# Mutating a nanobody against a Fis family regulator

The target is a Fis family transcriptional regulator from Paraburkholderia saeva, possibly a single domain of it. Its binding site combines a largely hydrophobic helical surface with the C-terminal tail.

Target sequence: MSVSRSIHHAAPVVRALHARAGVMMLPRQAADALSLRYHLSLAVLDAGHGSHHHLSYVTQILMLTYVLVEAGYGEYPSAEFLSAMNGASAAFARGQQAGEWFLERETADRFAAILMLHDQQLLSVPVADIAIASDRAAAMSGM

Starting nanobody (113 residues): QVQLVESGGGLVQPGRSLRLSCAASGYTISLFRVAWYRQAPGKQRELVASINSNGGTNYADSVKGRFTISRDNGKNTVYLQMNSLKPEDTAVYYCNVSFGDYWGQGTQVTVSS

Numbering is sequential along each chain, with no antibody scheme. All structures and outcomes here come from computation, not experiment. Each variant mutates the incumbent, the best binder so far, and is compared with it.

## Tyr27→Met, Ser98→Gly, Phe99→Arg, Gly100→His

Problem: How does the binder fare with one CDR1 mutation and three in CDR3?

Solution: The predicted effect is negative, and no reliable pose emerges. In the incumbent, Tyr27 rests on target Leu82, Ser98 hydrogen-bonds to the target's Met140 backbone, and Phe99 lies against target Tyr66, Phe81, Met85 and Met140. Charged arginine probably suits that greasy patch poorly, though no mutation is tested alone.

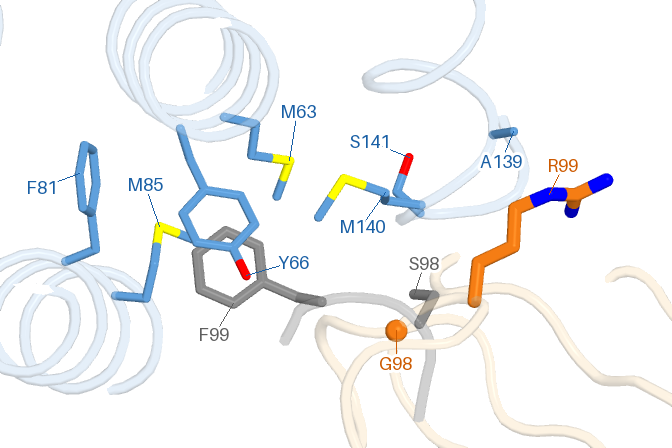
Phe99→Arg and Ser98→Gly overlaid on the earlier pose near target Tyr66, Phe81, Met85 and Met140, with old side chains gray, new ones orange and target residues blue. Each close-up shows one of several predicted models, with close polar atoms joined by dashes; only those that persist from model to model count as bonds in the text.

## Gly26→Thr, Tyr27→His, Thr28→Gly, Arg33→His

Problem: What do four CDR1 mutations do?

Solution: The calculation disfavors them and cannot place the binder confidently. Thr28 normally touches target Ser89 and bonds through its backbone to Asn86, while Arg33 pairs backbones with target Met140. Glycine's flexibility could loosen the loop, but any of the four may be responsible.

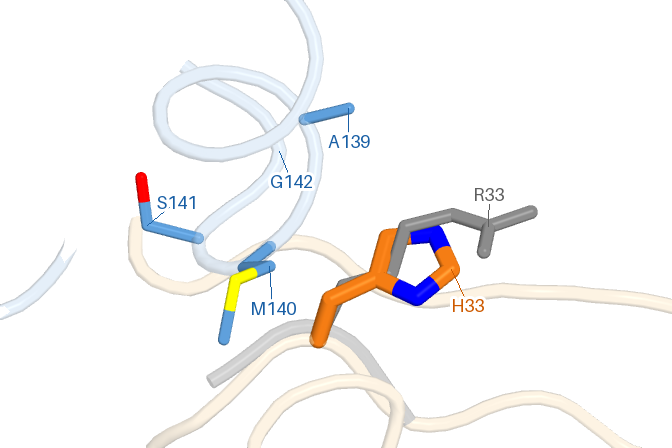
Arg33→His overlaid on the earlier pose beside target Ala139 to Gly142.

## Ser30→Gly, Phe32→Ile, Ser98→Asn, Gly100→Phe

Problem: What follows from mutating CDR1 and CDR3 together?

Solution: The variant scores far below the incumbent, with no trustworthy pose. Ser30 and Gly100 only graze the target beforehand, whereas Phe32 contacts its Met63 and Met85, and Ser98 its Met140. Asparagine may crowd that last contact.

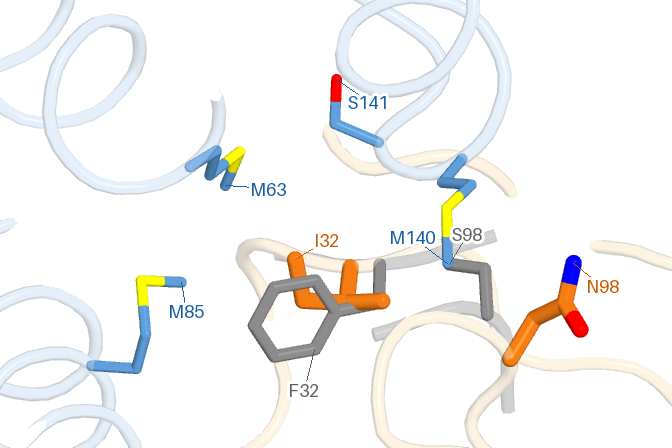
Phe32→Ile and Ser98→Asn with target Met63, Met85, Met140 and Ser141.

## Thr28→Asn, Asn52→His

Problem: How do these polar exchanges in CDR1 and CDR2 compare?

Solution: They are predicted to be deleterious. Asn28 retains threonine's contacts with target Asn86 and Ser89. His52 merely brushes the tail, losing Asn52's hydrogen bond to the target's Gly142 backbone. That loss is visible, but position 28 may also contribute.

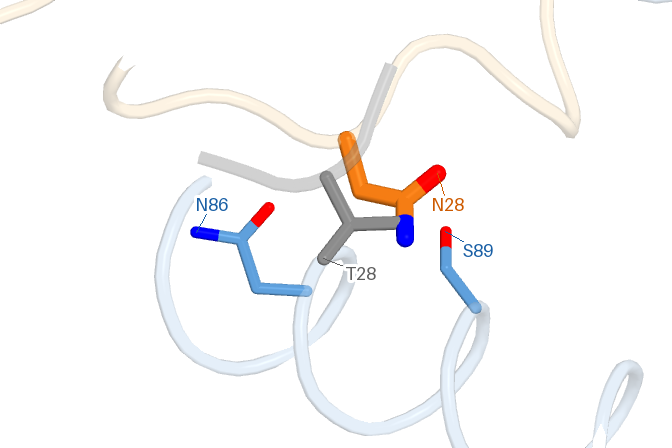
Thr28→Asn beside target Asn86 and Ser89.

## Leu31→Trp, Arg33→Tyr

Problem: What happens with two aromatics in CDR1?

Solution: The predicted effect is strongly negative, and the pose becomes uncertain. Leu31 fits against target Ala88, Ser89 and Phe92, where tryptophan may be too bulky. Tyrosine could also disturb position 33's backbone pairing with target Met140.

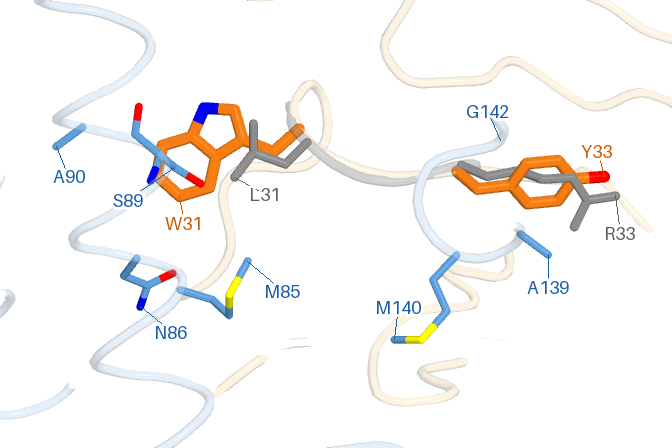
Leu31→Trp and Arg33→Tyr overlaid on the earlier pose near target Met85, Ser89 and Met140.

## Phe32→Ile, Asn52→Arg, Ser53→Asn, Gly100→Phe

Problem: Where do mutations across all three loops leave the binder?

Solution: It is inferior by the score. Phe100 gains packing on target Tyr66, Phe81 and Leu82, but Ile32 loses target Met63. Binder positions 52, 53 and 98 also give up hydrogen bonds to the tail's backbone, although Asn53 still pairs backbones with target Ser141. These losses plausibly outweigh the new packing.

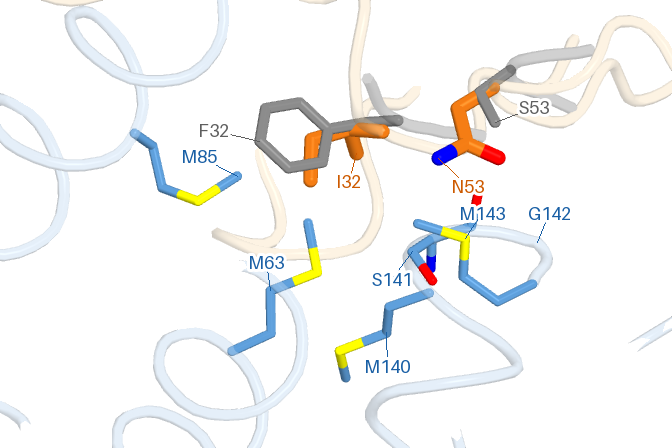
Phe32→Ile and Ser53→Asn with target Met63, Met85 and Met140 to Met143.

## Gly100→Met

Problem: What does adding a side chain here do on its own?

Solution: The calculation favors it, and this variant becomes the incumbent. Glycine scarcely reaches target Tyr66, whereas methionine packs against Tyr66, Ser78, Phe81 and Leu82. Its flexible, nonpolar chain probably buries hydrophobic surface that glycine leaves uncovered.

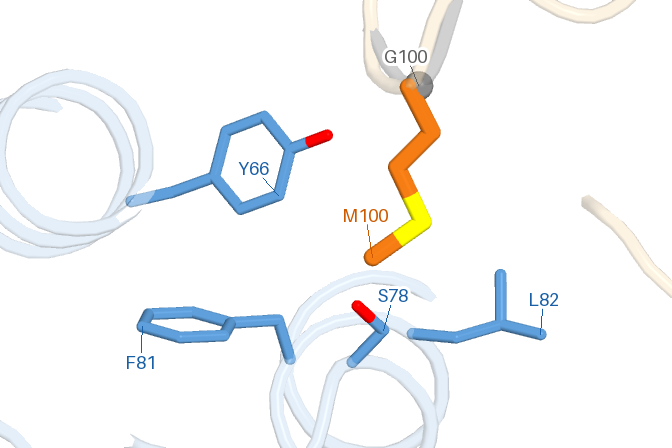
Gly100→Met with target Tyr66, Ser78, Phe81 and Leu82.

## Ser53→Val, Ser98→Ile

Problem: How does the binder respond when two serines become branched hydrophobes?

Solution: It scores far lower and has no dependable pose. Both serines hydrogen-bond to the target's tail, Ser53 at Ser141 and Ser98 at Met140. The replacements lack hydroxyls and add bulk, which may obstruct a close approach.

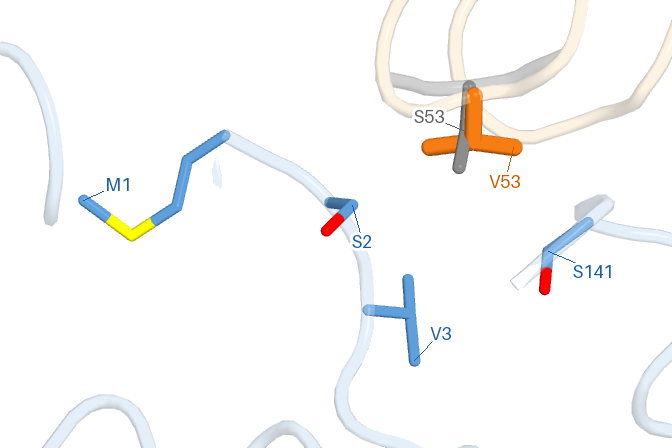
Ser53→Val overlaid on the earlier pose with target Met1, Ser2, Val3 and Ser141.

## Arg33→Val, Asn54→Thr

Problem: What is the effect of these two β-branched residues?

Solution: They are predicted to be strongly deleterious, leaving the pose unresolved. Arg33 bonds to the backbone of target Ala139 and Met140, while Asn54 has no consistent contact. Losing the long, basic side chain is therefore the likelier cause, though unproven.

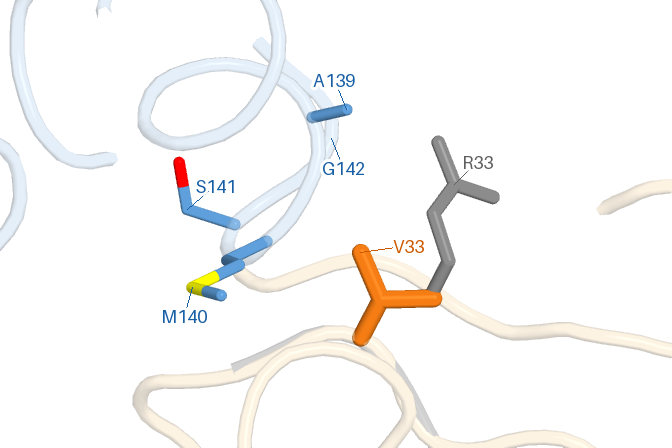
Arg33→Val overlaid on the earlier pose beside target Ala139 to Gly142.

## Thr28→Ser, Phe32→Leu

Problem: What comes of shrinking two CDR1 side chains?

Solution: The variant is superior by the score, and both mutations carry forward. Ser28 keeps the backbone bond to target Asn86 and hydrogen-bonds to Ser89, where threonine only packs. Leu32 largely withdraws from target Met63 and Met85, while binder Leu31 reaches Met85. Smaller residues may let the loop settle, offsetting Ser98's lost contact with target Met140.

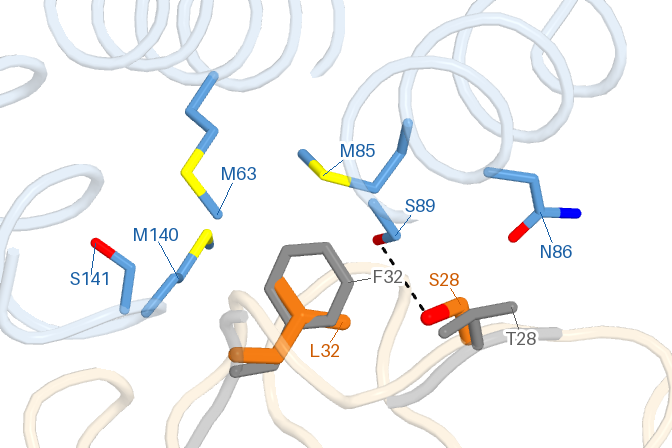
Thr28→Ser and Phe32→Leu with target Met63, Met85, Asn86 and Ser89.

## Ser30→Arg, Arg33→Ser

Problem: What if serine and arginine trade places in CDR1?

Solution: The swap is heavily disfavored by the calculation, which finds no convincing pose. Ser30 only skims target Ser89, but Arg33 pairs with target Met140 and leans on Ser141. An arginine at 30 apparently cannot substitute, and may itself interfere.

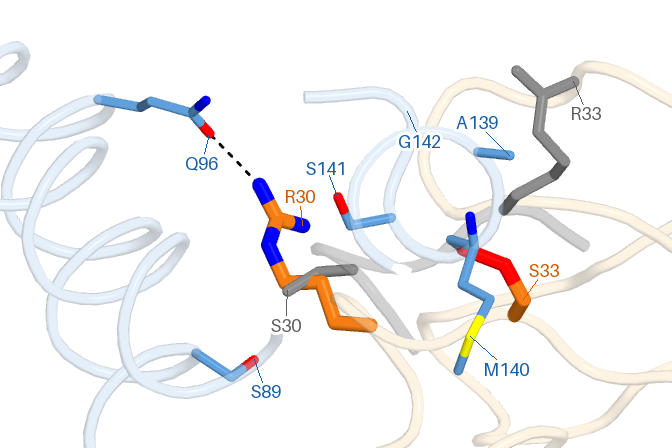
Ser30→Arg and Arg33→Ser near target Ser89, Gln96 and Ala139 to Gly142.

## Leu31→Val, Asn52→Ala, Ser53→Val, Phe99→Ser

Problem: How do these four mutations, spanning the interface, perform?

Solution: The predicted effect is very negative, and the binder docks differently. Val31 contacts target Met63 and Met85 but abandons Ala88, Ser89 and Phe92. Ser99 holds none of phenylalanine's contacts. Ala52 and Val53 still touch the tail, so lost hydrophobic anchoring on the helices is the likelier explanation.

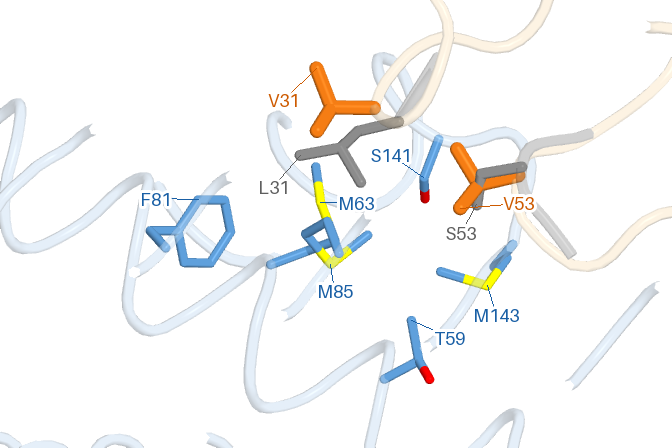
Leu31→Val and Ser53→Val, with the old binder overlaid on the new pose, near target Met63, Met85, Ser141 and Met143.

## Ile29→Phe, Arg33→Lys, Asn52→Arg, Met100→Phe

Problem: What results from two phenylalanines and two basic residues?

Solution: This set is predicted to be beneficial and forms the new incumbent. Lys33 bonds to the backbone of target Ala139, Met140 and Ser141, and binder Ser53 and Asn54 gain bonds further along the tail. Arg52 still rests on target Gly142, and position 29 stays out of steady contact. Phe100 keeps target Tyr66 and Leu82 but loses Ser78 and Phe81. The added tail bonding may explain the gain, but no single mutation can claim it.

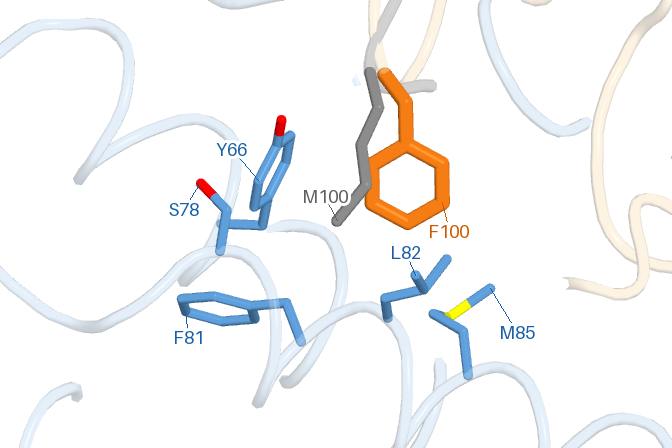
Met100→Phe with target Tyr66, Ser78, Phe81, Leu82 and Met85.

## Ser28→Asn

Problem: How does an amide compare with a hydroxyl here?

Solution: Asparagine scores far below serine. The backbone bond to target Asn86 survives, but the hydrogen bond to Ser89 becomes simple packing. Binder Ser30 also loses its bond to Ser89, and Lys33 and Asn54 lose backbone pairings with target Ser141 and Gly142. Despite new packing elsewhere, the larger residue seems to shift the binder unfavorably, so it may also contribute to the earlier Thr28→Asn result.

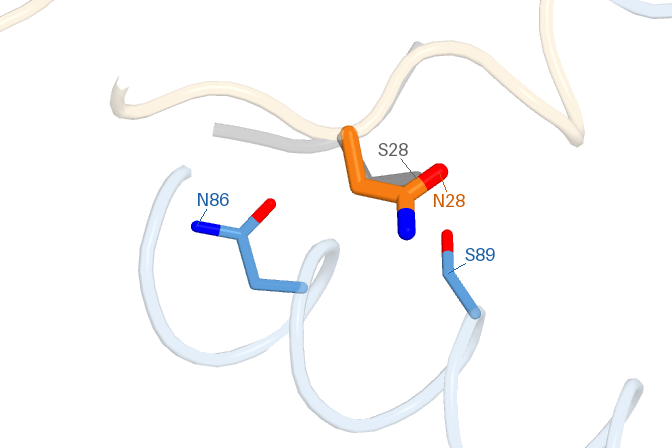
Ser28→Asn beside target Asn86 and Ser89.

## Ser30→Pro, Leu31→His, Ser98→Arg, Phe99→Leu

Problem: What happens when neighboring pairs change in CDR1 and CDR3?

Solution: The variant is far inferior by the score and lacks a credible pose. Proline cannot reproduce Ser30's hydrogen bond to target Ser89, and histidine brings polarity to Leu31's hydrophobic seat by target Phe92. Arg98 and Leu99 both alter residues that pack on target Met140. Their separate costs are unknown.

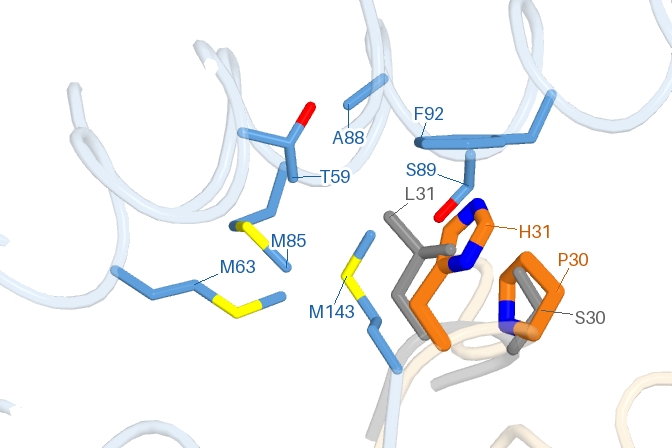
Ser30→Pro and Leu31→His overlaid on the earlier pose near target Met85, Ala88, Ser89 and Phe92.

## Leu32→Ala, Ser98→Ala

Problem: What do two alanines do?

Solution: The predicted effect is positive, and both are kept. Ala98 packs on target Met140 as serine does, while Ala32 gives up target Met85 and only grazes the tail. Binder Val2 now reaches target Leu82, Gly26 gains a backbone bond to Asn86, and Ser28 bonds to Ser89 through its backbone instead. Leu31's contact with target Met85 and Lys33's bond to Ala139 disappear. Less bulk may allow closer seating, although the contacts do not clearly explain the gain.

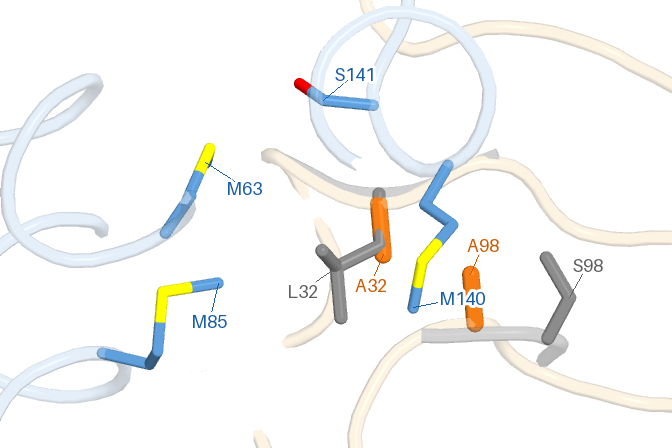
Leu32→Ala and Ser98→Ala with target Met63, Met85, Met140 and Ser141.

## The resulting design

The best design scores far above the start and has a confidently predicted interface. It carries Thr28→Ser, Ile29→Phe, Phe32→Ala, Arg33→Lys, Asn52→Arg, Ser98→Ala and Gly100→Phe.

Final sequence: QVQLVESGGGLVQPGRSLRLSCAASGYSFSLAKVAWYRQAPGKQRELVASIRSNGGTNYADSVKGRFTISRDNGKNTVYLQMNSLKPEDTAVYYCNVAFFDYWGQGTQVTVSS

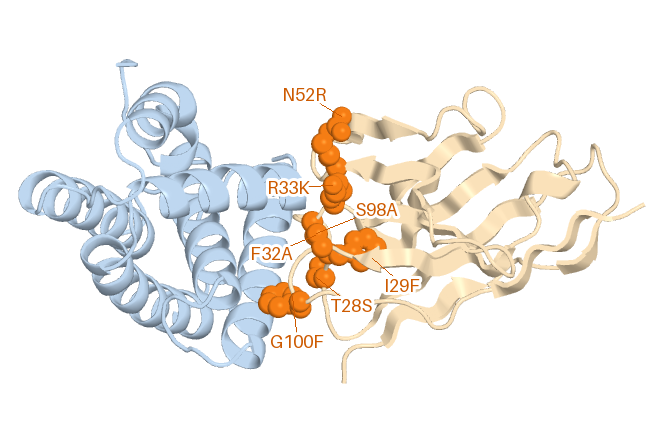
The final complex, with the target pale blue, the binder pale orange and side chains differing from the start as orange spheres.

## What the target wants

On the helices, the predictions favor hydrophobic anchors: binder Leu31 against target Ala88 and Phe92, Phe99 against Met63, Tyr66, Met85 and Met140, and methionine or phenylalanine at 100 against Tyr66, Phe81 and Leu82. They also favor serine at 28, bonding to target Asn86 and Ser89, with Ser30 alongside.

Along the target's tail, they favor backbone pairing from binder positions 33, 53 and 54, with lysine or arginine at 33 and serine at 53. Small residues at 32 and 98 appear to leave useful room.

The clearest thing to avoid is asparagine at 28. Replacing Leu31, Ser53 or Phe99, removing the basic residue at 33 and enlarging 98 are also disfavored, though these are only ever tested alongside other mutations.